# Shaping an antibody against a bacterial BON domain

The target was a BON domain-containing protein from a Gammaproteobacteria bacterium, and the sequence used may be just one domain of it. The binding site spanned helices, strands and loops, with many arginines alongside a few acidic and hydrophobic residues.

Target sequence: MVGSEGRTIGEYTDDRGIHTIVKVRLIKEASILARRINVDVHKGVVTLYGRVRSESERRRAKELVVTVKGVTTVEDRLLVRP

Starting antibody Fv: VH: EVKLHQSGAELVNPGASVKISCKAPGYILLIDPVEWVKQRPGHGLEWIGEILALIGSTNYNEKFKDKATFTADTSSNTAYMQLSSLTSDDSAVYYCAKDGSGYWGQGTTVTVSS VL: DIELTQSPSSMYASLGERVTITCKASQDIYGFVNWFQQKPGKSPKTLIYHTDRLQDGVPSRFSGSGSGQDYSLIISSLEFEDMGIYYCLQTLTLPLTFGGGTKLELK

Modelled complex:
């Protein structure tokens, strides 16, 4: 029952919490056009899909996601298209 | 389970405006793009545009840029679409959807009287 | 704008039949296609996103495939509740655009 979980610091490691943190970090990163990046989270596996403008943007997106508490794996389905 | 809740049906006169709301109690809707879609018989489905409220960013389909205006209230987790200068061509069912992929609102029927 | 052409526009099928619905894009969309179902009087329900990823809660008889300009939604064994209208949607470029729909009716 997802909605019954606590809301203290450190309790946002479930999939919904991971999704929120990932989305916010991508949106705040000035070098990433995050509107075009979609995020799925399932049992700590984060899938990134959508478009990035360069390989460096792709790398930066993955770097940000891997640092999020609770992420076990990052599946990269991003298309690099300037 | 996440569900998007839209405001109720509207019956309005030509030339008027309407404002449709979309929210998802218990879910942070506005960290993802909220898509707006028009559906009417014979015209299929048309993407009106989107708003990503966290950064205040909007994208409009060129067809609708003079018709629709997107806003959001982050404190109430609610997205809005205002339709202006209504004509009979604006009679349709309007949907909001989260990022276009998983969760759709129940639709809001707008009927523009003659 | 990217055009999506669905085929067929309508079809009849029997319970248990394998059903294939196609969506052809006017240009390569690199797998950026979603499929959704709409039953009369109901809101749309997403079935498949990004070519072949099954949405949570959708039965495994639904699948998707394709590449380039050509994509398919497949129902491996039709059930009574699968009747309705099916749409594809491209998500590669703005404006987002929809196929014209495929009405699926029980024979």

Residues are numbered sequentially along each chain, not by an antibody numbering scheme. Every structure and binding effect here was computed, not measured. Each variant was built on and compared with the best design so far, called the template. Swaps came in groups, so explanations involving any single one are inferences.

## 1. Heavy-chain 27 and 58, light-chain 93

The swaps were heavy-chain tyrosine 27 to lysine and threonine 58 to asparagine, plus light-chain threonine 93 to isoleucine. The tyrosine had rested against target Arg16, while the threonines grazed target Arg35 and Arg51, respectively.

The variant was predicted to bind far worse. Neither new heavy-chain residue held a contact, and the isoleucine only brushed target Arg36. Replacing an aromatic ring with a positive charge near an arginine may have hurt.

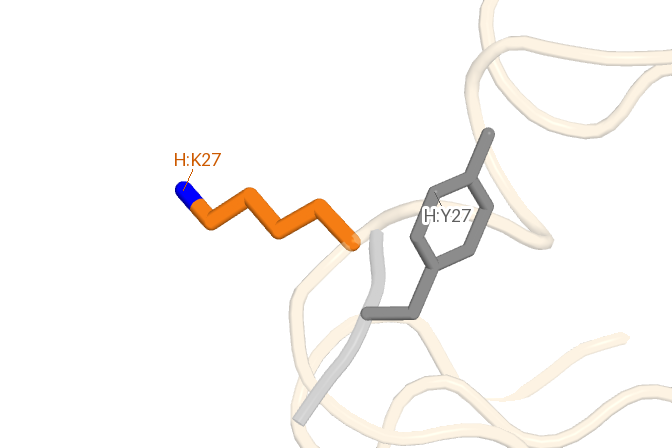
Heavy-chain tyrosine 27 to lysine, with the old binder overlaid on the new pose, the old side chain gray, the new one orange, and no target residue (blue in other close-ups) near enough to draw. Each close-up shows one of several predicted models, with close polar atoms joined by dashes; the description keeps to bonds found in a majority of the models.

## 2. Heavy-chain 28, light-chain 49

Heavy-chain isoleucine 28 to valine accompanied light-chain tyrosine 49 to aspartate. The isoleucine had skimmed target Thr20. The tyrosine, a framework residue, had hydrogen-bonded to target Asp40 and lain against both it and target Tyr49.

This was a predicted loss. The pose shifted, and neither replacement engaged the target. Aspartate lacked the ring and was probably repelled by target Asp40.

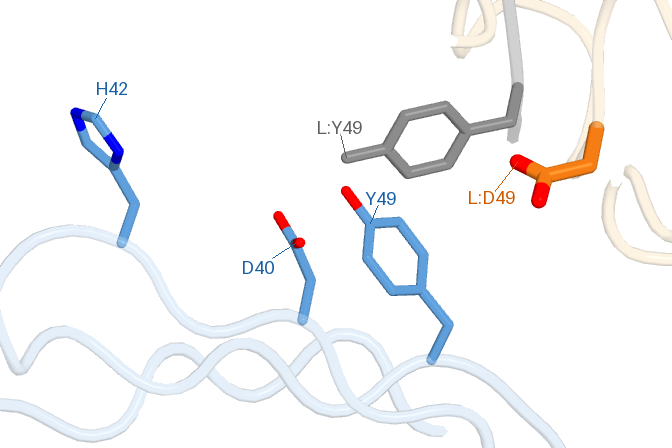
Light-chain tyrosine 49 to aspartate, with target Asp40, His42 and Tyr49.

## 3. Heavy-chain 59, light-chain 32

This variant paired heavy-chain asparagine 59 to phenylalanine with light-chain phenylalanine 32 to threonine. The asparagine had scarcely reached target Arg35, whereas the phenylalanine had covered target Gly50 and Leu79.

It was a far poorer predicted binder. Neither new residue made lasting contact, and light-chain His50 lost its hold on target Arg77. Threonine was probably too small to cover the hydrophobic patch.

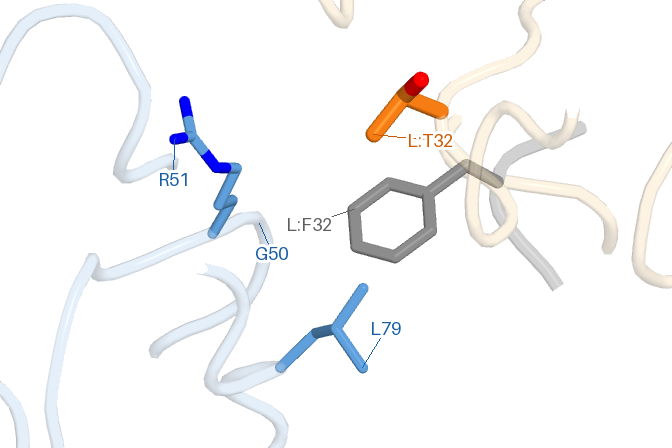
Light-chain phenylalanine 32 to threonine, with target Gly50, Arg51 and Leu79.

## 4. Heavy-chain 57, light-chain 49 and 53

Heavy-chain serine 57 to asparagine joined light-chain tyrosine 49 to glutamine and arginine 53 to lysine. The serine had hydrogen-bonded to target Arg35, and the tyrosine had met target Asp40 and Tyr49. The arginine had salt-bridged target Asp40 and Glu75, hydrogen-bonded to target Thr47, and pressed against the like-charged target Arg77.

By the model, binding became less likely. The asparagine lost contact, the glutamine just grazed target Tyr49, and the lysine kept only target Asp40. Lysine's single amino group apparently could not replace arginine's broad, branched tip.

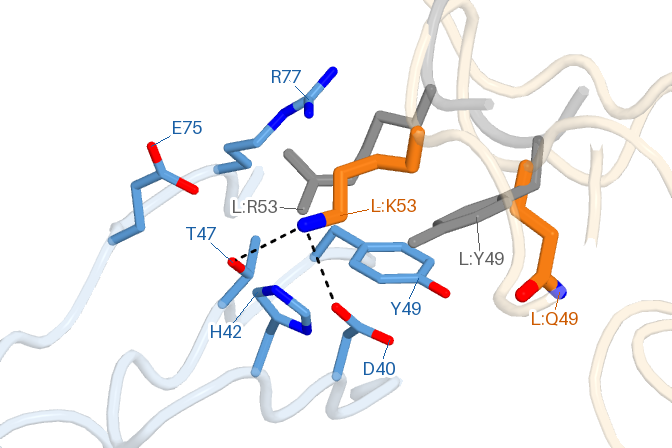
Light-chain arginine 53 to lysine and tyrosine 49 to glutamine, with target Asp40, His42, Thr47, Tyr49, Glu75 and Arg77.

## 5. Heavy-chain 33 and 59, light-chain 93

Heavy-chain proline 33 to asparagine and asparagine 59 to glutamate came with light-chain threonine 93 to glutamate. The proline had lacked a stable contact, and the other two had only brushed target Arg35 and Arg51, respectively.

The variant was predicted to bind better and became the template. Heavy-chain Asn33 hydrogen-bonded to the backbone of target Arg35, heavy-chain Glu59 leaned on that arginine, and light-chain Glu93 salt-bridged target Arg81. Underused positions had plausibly gained chemistry suited to a positive surface.

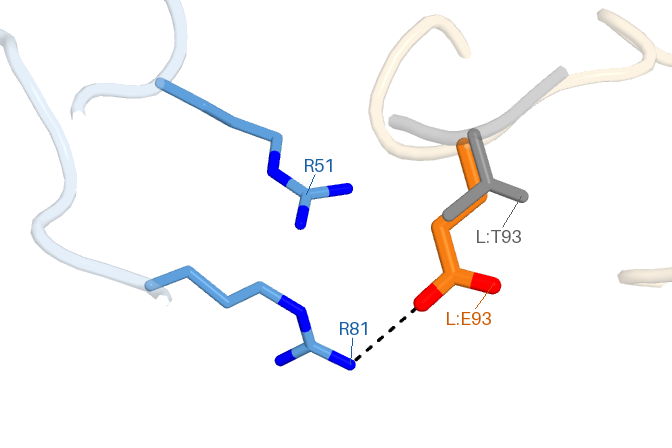
Light-chain threonine 93 to glutamate, with target Arg51 and Arg81.

## 6. Heavy-chain 32, light-chain 92 and 94

Here the swaps were heavy-chain aspartate 32 to glycine, light-chain leucine 92 to serine and light-chain leucine 94 to glycine. In this template the aspartate had lightly touched target His19 and Lys23. Light-chain Leu92 had lain against target Arg51 and Arg81, with a backbone hydrogen bond to the former, and light-chain Leu94 against target Arg36.

A large predicted loss followed. The serine hydrogen-bonded to target Arg81, but the glycines hardly reached the target. Arginines have long nonpolar stems, and losing the leucines that covered them was probably costly.

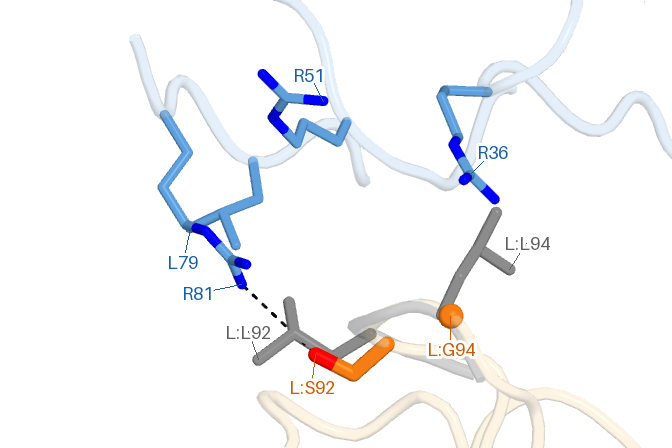
Light-chain leucine 92 to serine and leucine 94 to glycine, with target Arg36, Arg51, Leu79 and Arg81.

## 7. Heavy-chain 54 and 99

The heavy chain received leucine 54 to methionine and aspartate 99 to glycine. The leucine had contacted target Ile27, and the aspartate had skimmed target His19 and Asn38.

This was a better predicted binder and took over as the template. The methionine reached target Val24 as well as Ile27, perhaps because its flexible side chain could follow the helix. The glycine made little contact but may have let its loop settle, since the backbone of heavy-chain Ser101 now hydrogen-bonded to target Tyr49.

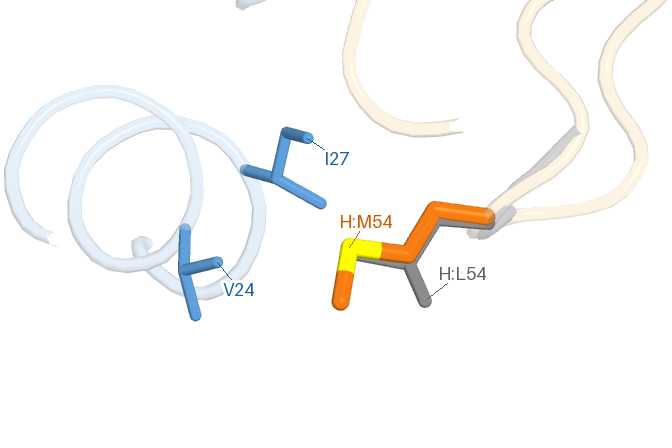
Heavy-chain leucine 54 to methionine, with target Val24 and Ile27.

## 8. Heavy-chain 33 and 57, light-chain 92

Heavy-chain asparagine 33 to alanine and serine 57 to arginine were combined with light-chain leucine 92 to tryptophan. Both heavy-chain residues had hydrogen-bonded to target Arg35, while the leucine had touched target Arg51 and Arg81.

The model made this variant far less likely to bind. The pose moved, both heavy-chain replacements lost contact, and the tryptophan settled against target Arg36 and Arg51. Lost hydrogen bonds and a positive charge near target Arg35 were likely liabilities, and the bulky ring may have driven the shift.

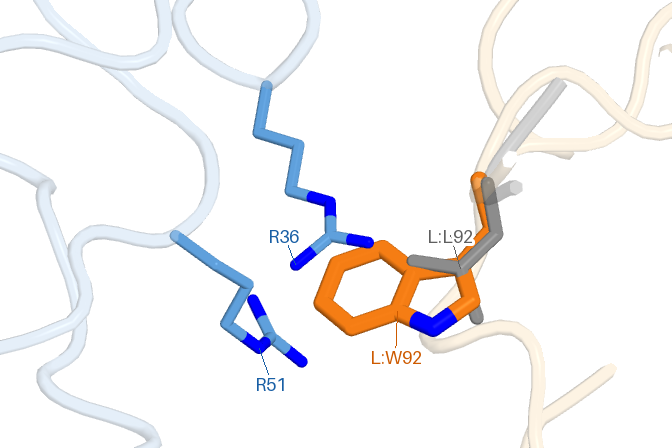
Light-chain leucine 92 to tryptophan, with target Arg36 and Arg51 and the old binder overlaid on the new pose.

## 9. Heavy-chain 59, light-chain 30

The swaps were heavy-chain glutamate 59 to glutamine and light-chain tyrosine 30 to tryptophan. The glutamate had by now only grazed target Arg35, and the tyrosine had rested on target Leu79.

Predicted binding was essentially unchanged, and the template stayed. Both replacements lay against the same partners. Heavy-chain Glu50 and Ser57 lost polar bonds to target Arg35, but new packing on target Ile27 and Arg51 may have compensated.

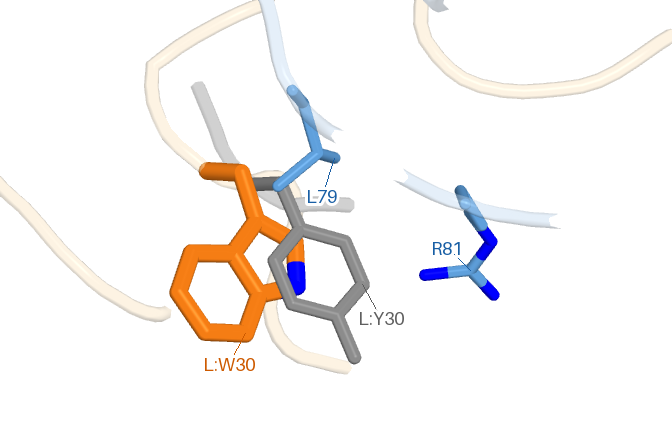
Light-chain tyrosine 30 to tryptophan, with target Leu79 and Arg81.

## 10. Heavy-chain 31, 59 and 100

This variant carried heavy-chain isoleucine 31 to valine, glutamate 59 to asparagine and glycine 100 to methionine. The isoleucine had sat against target Thr20 and Lys23. The glutamate had brushed target Arg35, and the glycine target Asn38 and Tyr49.

It was predicted to bind worse. The shorter valine kept only target Lys23, the asparagine remained marginal, and the methionine found no partner. Heavy-chain Ser101 lost its hydrogen bond, suggesting that added bulk had disturbed that loop.

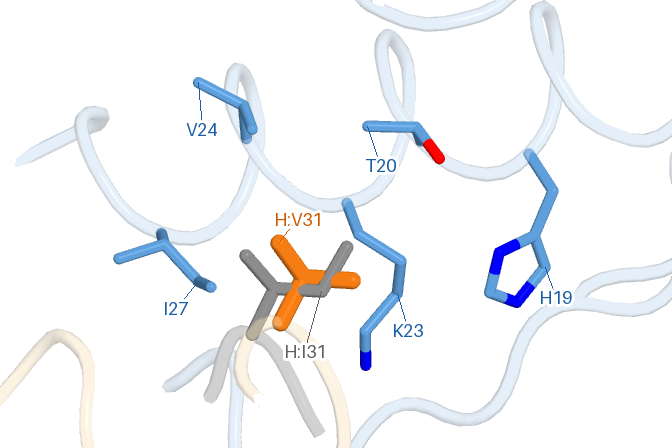
Heavy-chain isoleucine 31 to valine, with target His19, Thr20, Lys23, Val24 and Ile27.

## 11. Heavy-chain 57 and 101

Heavy-chain serine 57 to aspartate came with serine 101 to asparagine in the same chain. The first serine had hydrogen-bonded to target Arg35, and the second, through its backbone, to target Tyr49.

The pair gave a predicted gain and became the template. The aspartate salt-bridged target Arg35, and neighboring heavy-chain Leu52 gained packing on target Ile27 and Ala34. The asparagine merely skimmed target Tyr49, making the new charge pair the likelier explanation.

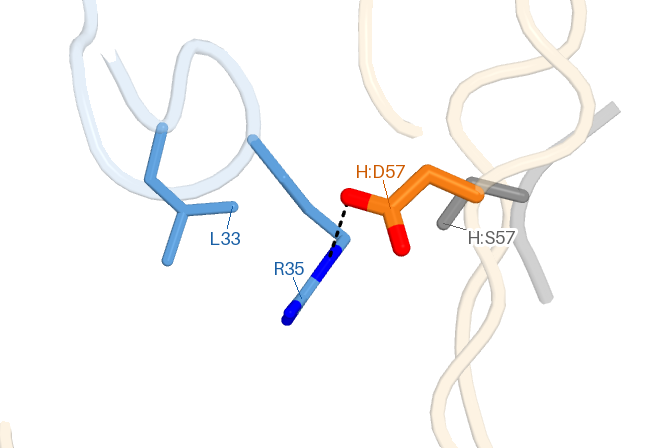
Heavy-chain serine 57 to aspartate, with target Leu33 and Arg35.

## 12. Heavy-chain 52 and 57

The heavy-chain swaps were leucine 52 to glycine and aspartate 57 to asparagine. The leucine had nestled against target Ile27, Ala34 and Arg35, and the aspartate had salt-bridged that arginine.

The result was a poorer predicted binder. The glycine held no contact, and the asparagine touched target Arg35 without a salt bridge. Lost packing, lost charge or both could have been responsible.

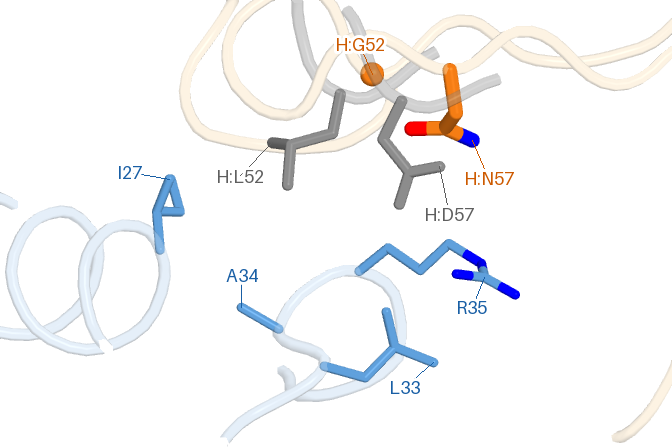
Heavy-chain leucine 52 to glycine and aspartate 57 to asparagine, with target Ile27, Leu33, Ala34 and Arg35.

## 13. Heavy-chain 31 and 100

Heavy-chain isoleucine 31 to leucine was paired with heavy-chain glycine 100 to asparagine. The isoleucine had contacted target Thr20 and Lys23, while the glycine had grazed target Asn38 and Tyr49.

By the model, this variant was less likely to bind. The leucine kept target Thr20 and made a backbone hydrogen bond to target Lys23, and the asparagine met target Asn38. Heavy-chain Met54 slipped off target Val24, but the contacts offered no clear explanation.

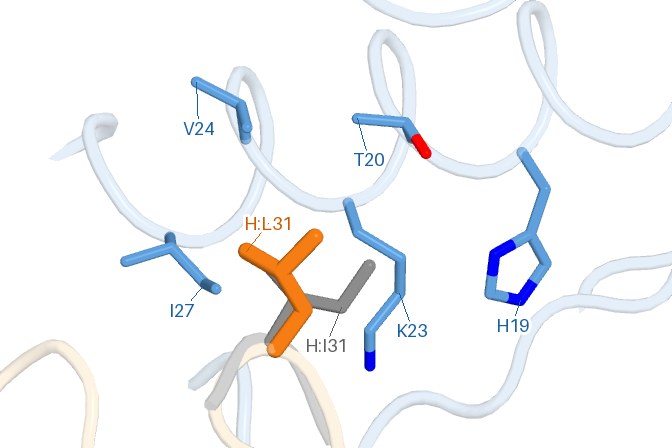
Heavy-chain isoleucine 31 to leucine, with target His19, Thr20, Lys23, Val24 and Ile27.

## 14. Heavy-chain 33, light-chain 30

Heavy-chain asparagine 33 to lysine accompanied light-chain tyrosine 30 to histidine. The asparagine had lain against target Arg35 and hydrogen-bonded to its backbone, and the tyrosine had covered target Leu79.

This was a predicted loss. Both replacements kept those contacts, but the lysine brought positive charge close to target Arg51. Repulsion may explain why light-chain Thr91 and Leu92 lost their backbone hydrogen bonds to target Arg36.

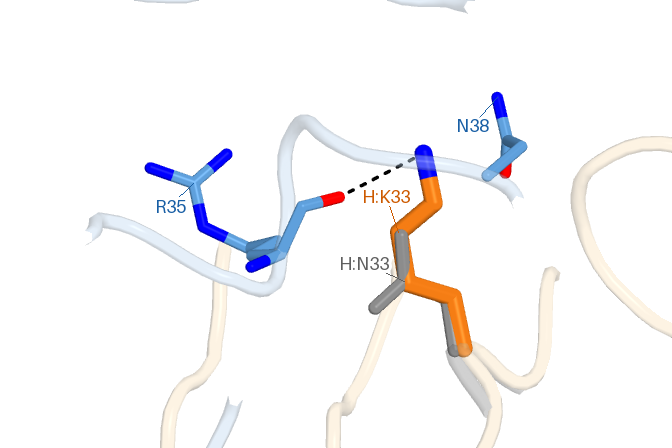
Heavy-chain asparagine 33 to lysine, with target Arg35 and Asn38.

## 15. Heavy-chain 57, light-chain 30 and 94

Heavy-chain aspartate 57 to tryptophan joined light-chain tyrosine 30 to isoleucine and leucine 94 to glutamine. The aspartate had salt-bridged target Arg35, the tyrosine had rested on target Leu79, and the leucine had brushed target Arg35 and Arg36.

The variant was predicted to bind worse. The isoleucine kept target Leu79, while the glutamine lost contact. The tryptophan lay on target Arg35 without a salt bridge, and heavy-chain Glu50 lost its own, suggesting that bulk had disrupted the acidic cluster.

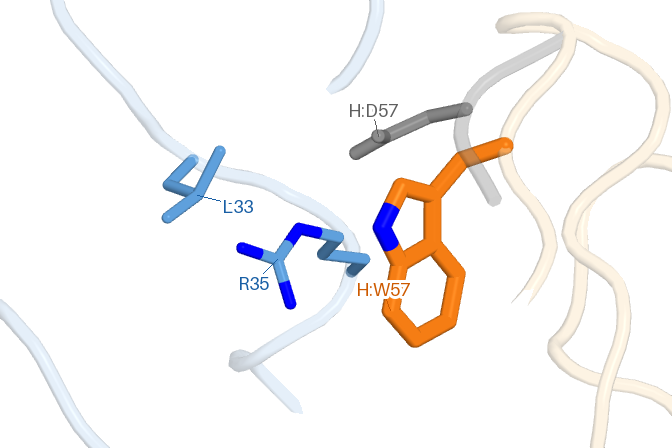
Heavy-chain aspartate 57 to tryptophan, with target Leu33 and Arg35.

## The resulting design

Variant 11 was the best overall, carrying the swaps from variants 5, 7 and 11. It was a far better predicted binder than the starting antibody, with a confidently modelled interface.

Final sequence: VH: EVKLHQSGAELVNPGASVKISCKAPGYILLIDNVEWVKQRPGHGLEWIGEILAMIGDTEYNEKFKDKATFTADTSSNTAYMQLSSLTSDDSAVYYCAKGGNGYWGQGTTVTVSS VL: DIELTQSPSSMYASLGERVTITCKASQDIYGFVNWFQQKPGKSPKTLIYHTDRLQDGVPSRFSGSGSGQDYSLIISSLEFEDMGIYYCLQTLELPLTFGGGTKLELK

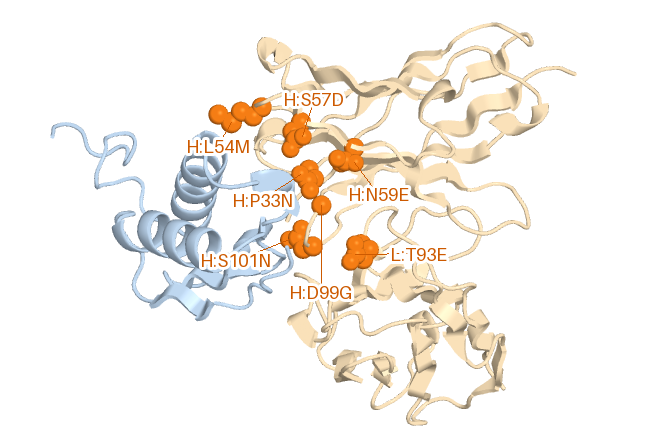
The whole final complex, with the target pale blue, the binder pale orange and side chains that differ from the start as orange spheres.

## What this target wants

The predictions favored acidic partners for the target's arginines. Heavy-chain Glu50, Asp57 and Glu59 surrounded target Arg35, with heavy-chain Asn33 holding its backbone, although a variant with glutamine at heavy-chain 59 fared about as well as its template. Light-chain Glu93 paired with target Arg51 and Arg81, light-chain Asp52 with target Arg77, and heavy-chain Asp32 with target Lys23. Around target Asp40, the preference was instead for light-chain Arg53 and the ring of light-chain Tyr49.

The model also favored nonpolar packing: heavy-chain Ile31, Leu52, Met54 and Ile55 along the target helix from Thr20 to Ile27, light-chain Phe32 and a large aromatic at light-chain 30 over target Leu79, and light-chain Leu92 against target Arg81.

Predicted losses accompanied positive charge at heavy-chain 27, 33 or 57, negative charge facing target Asp40, shrunken packing residues, and added bulk at heavy-chain 57 or 100 or light-chain 92. Since no swap was tested alone, these preferences remain inferences from predicted structures.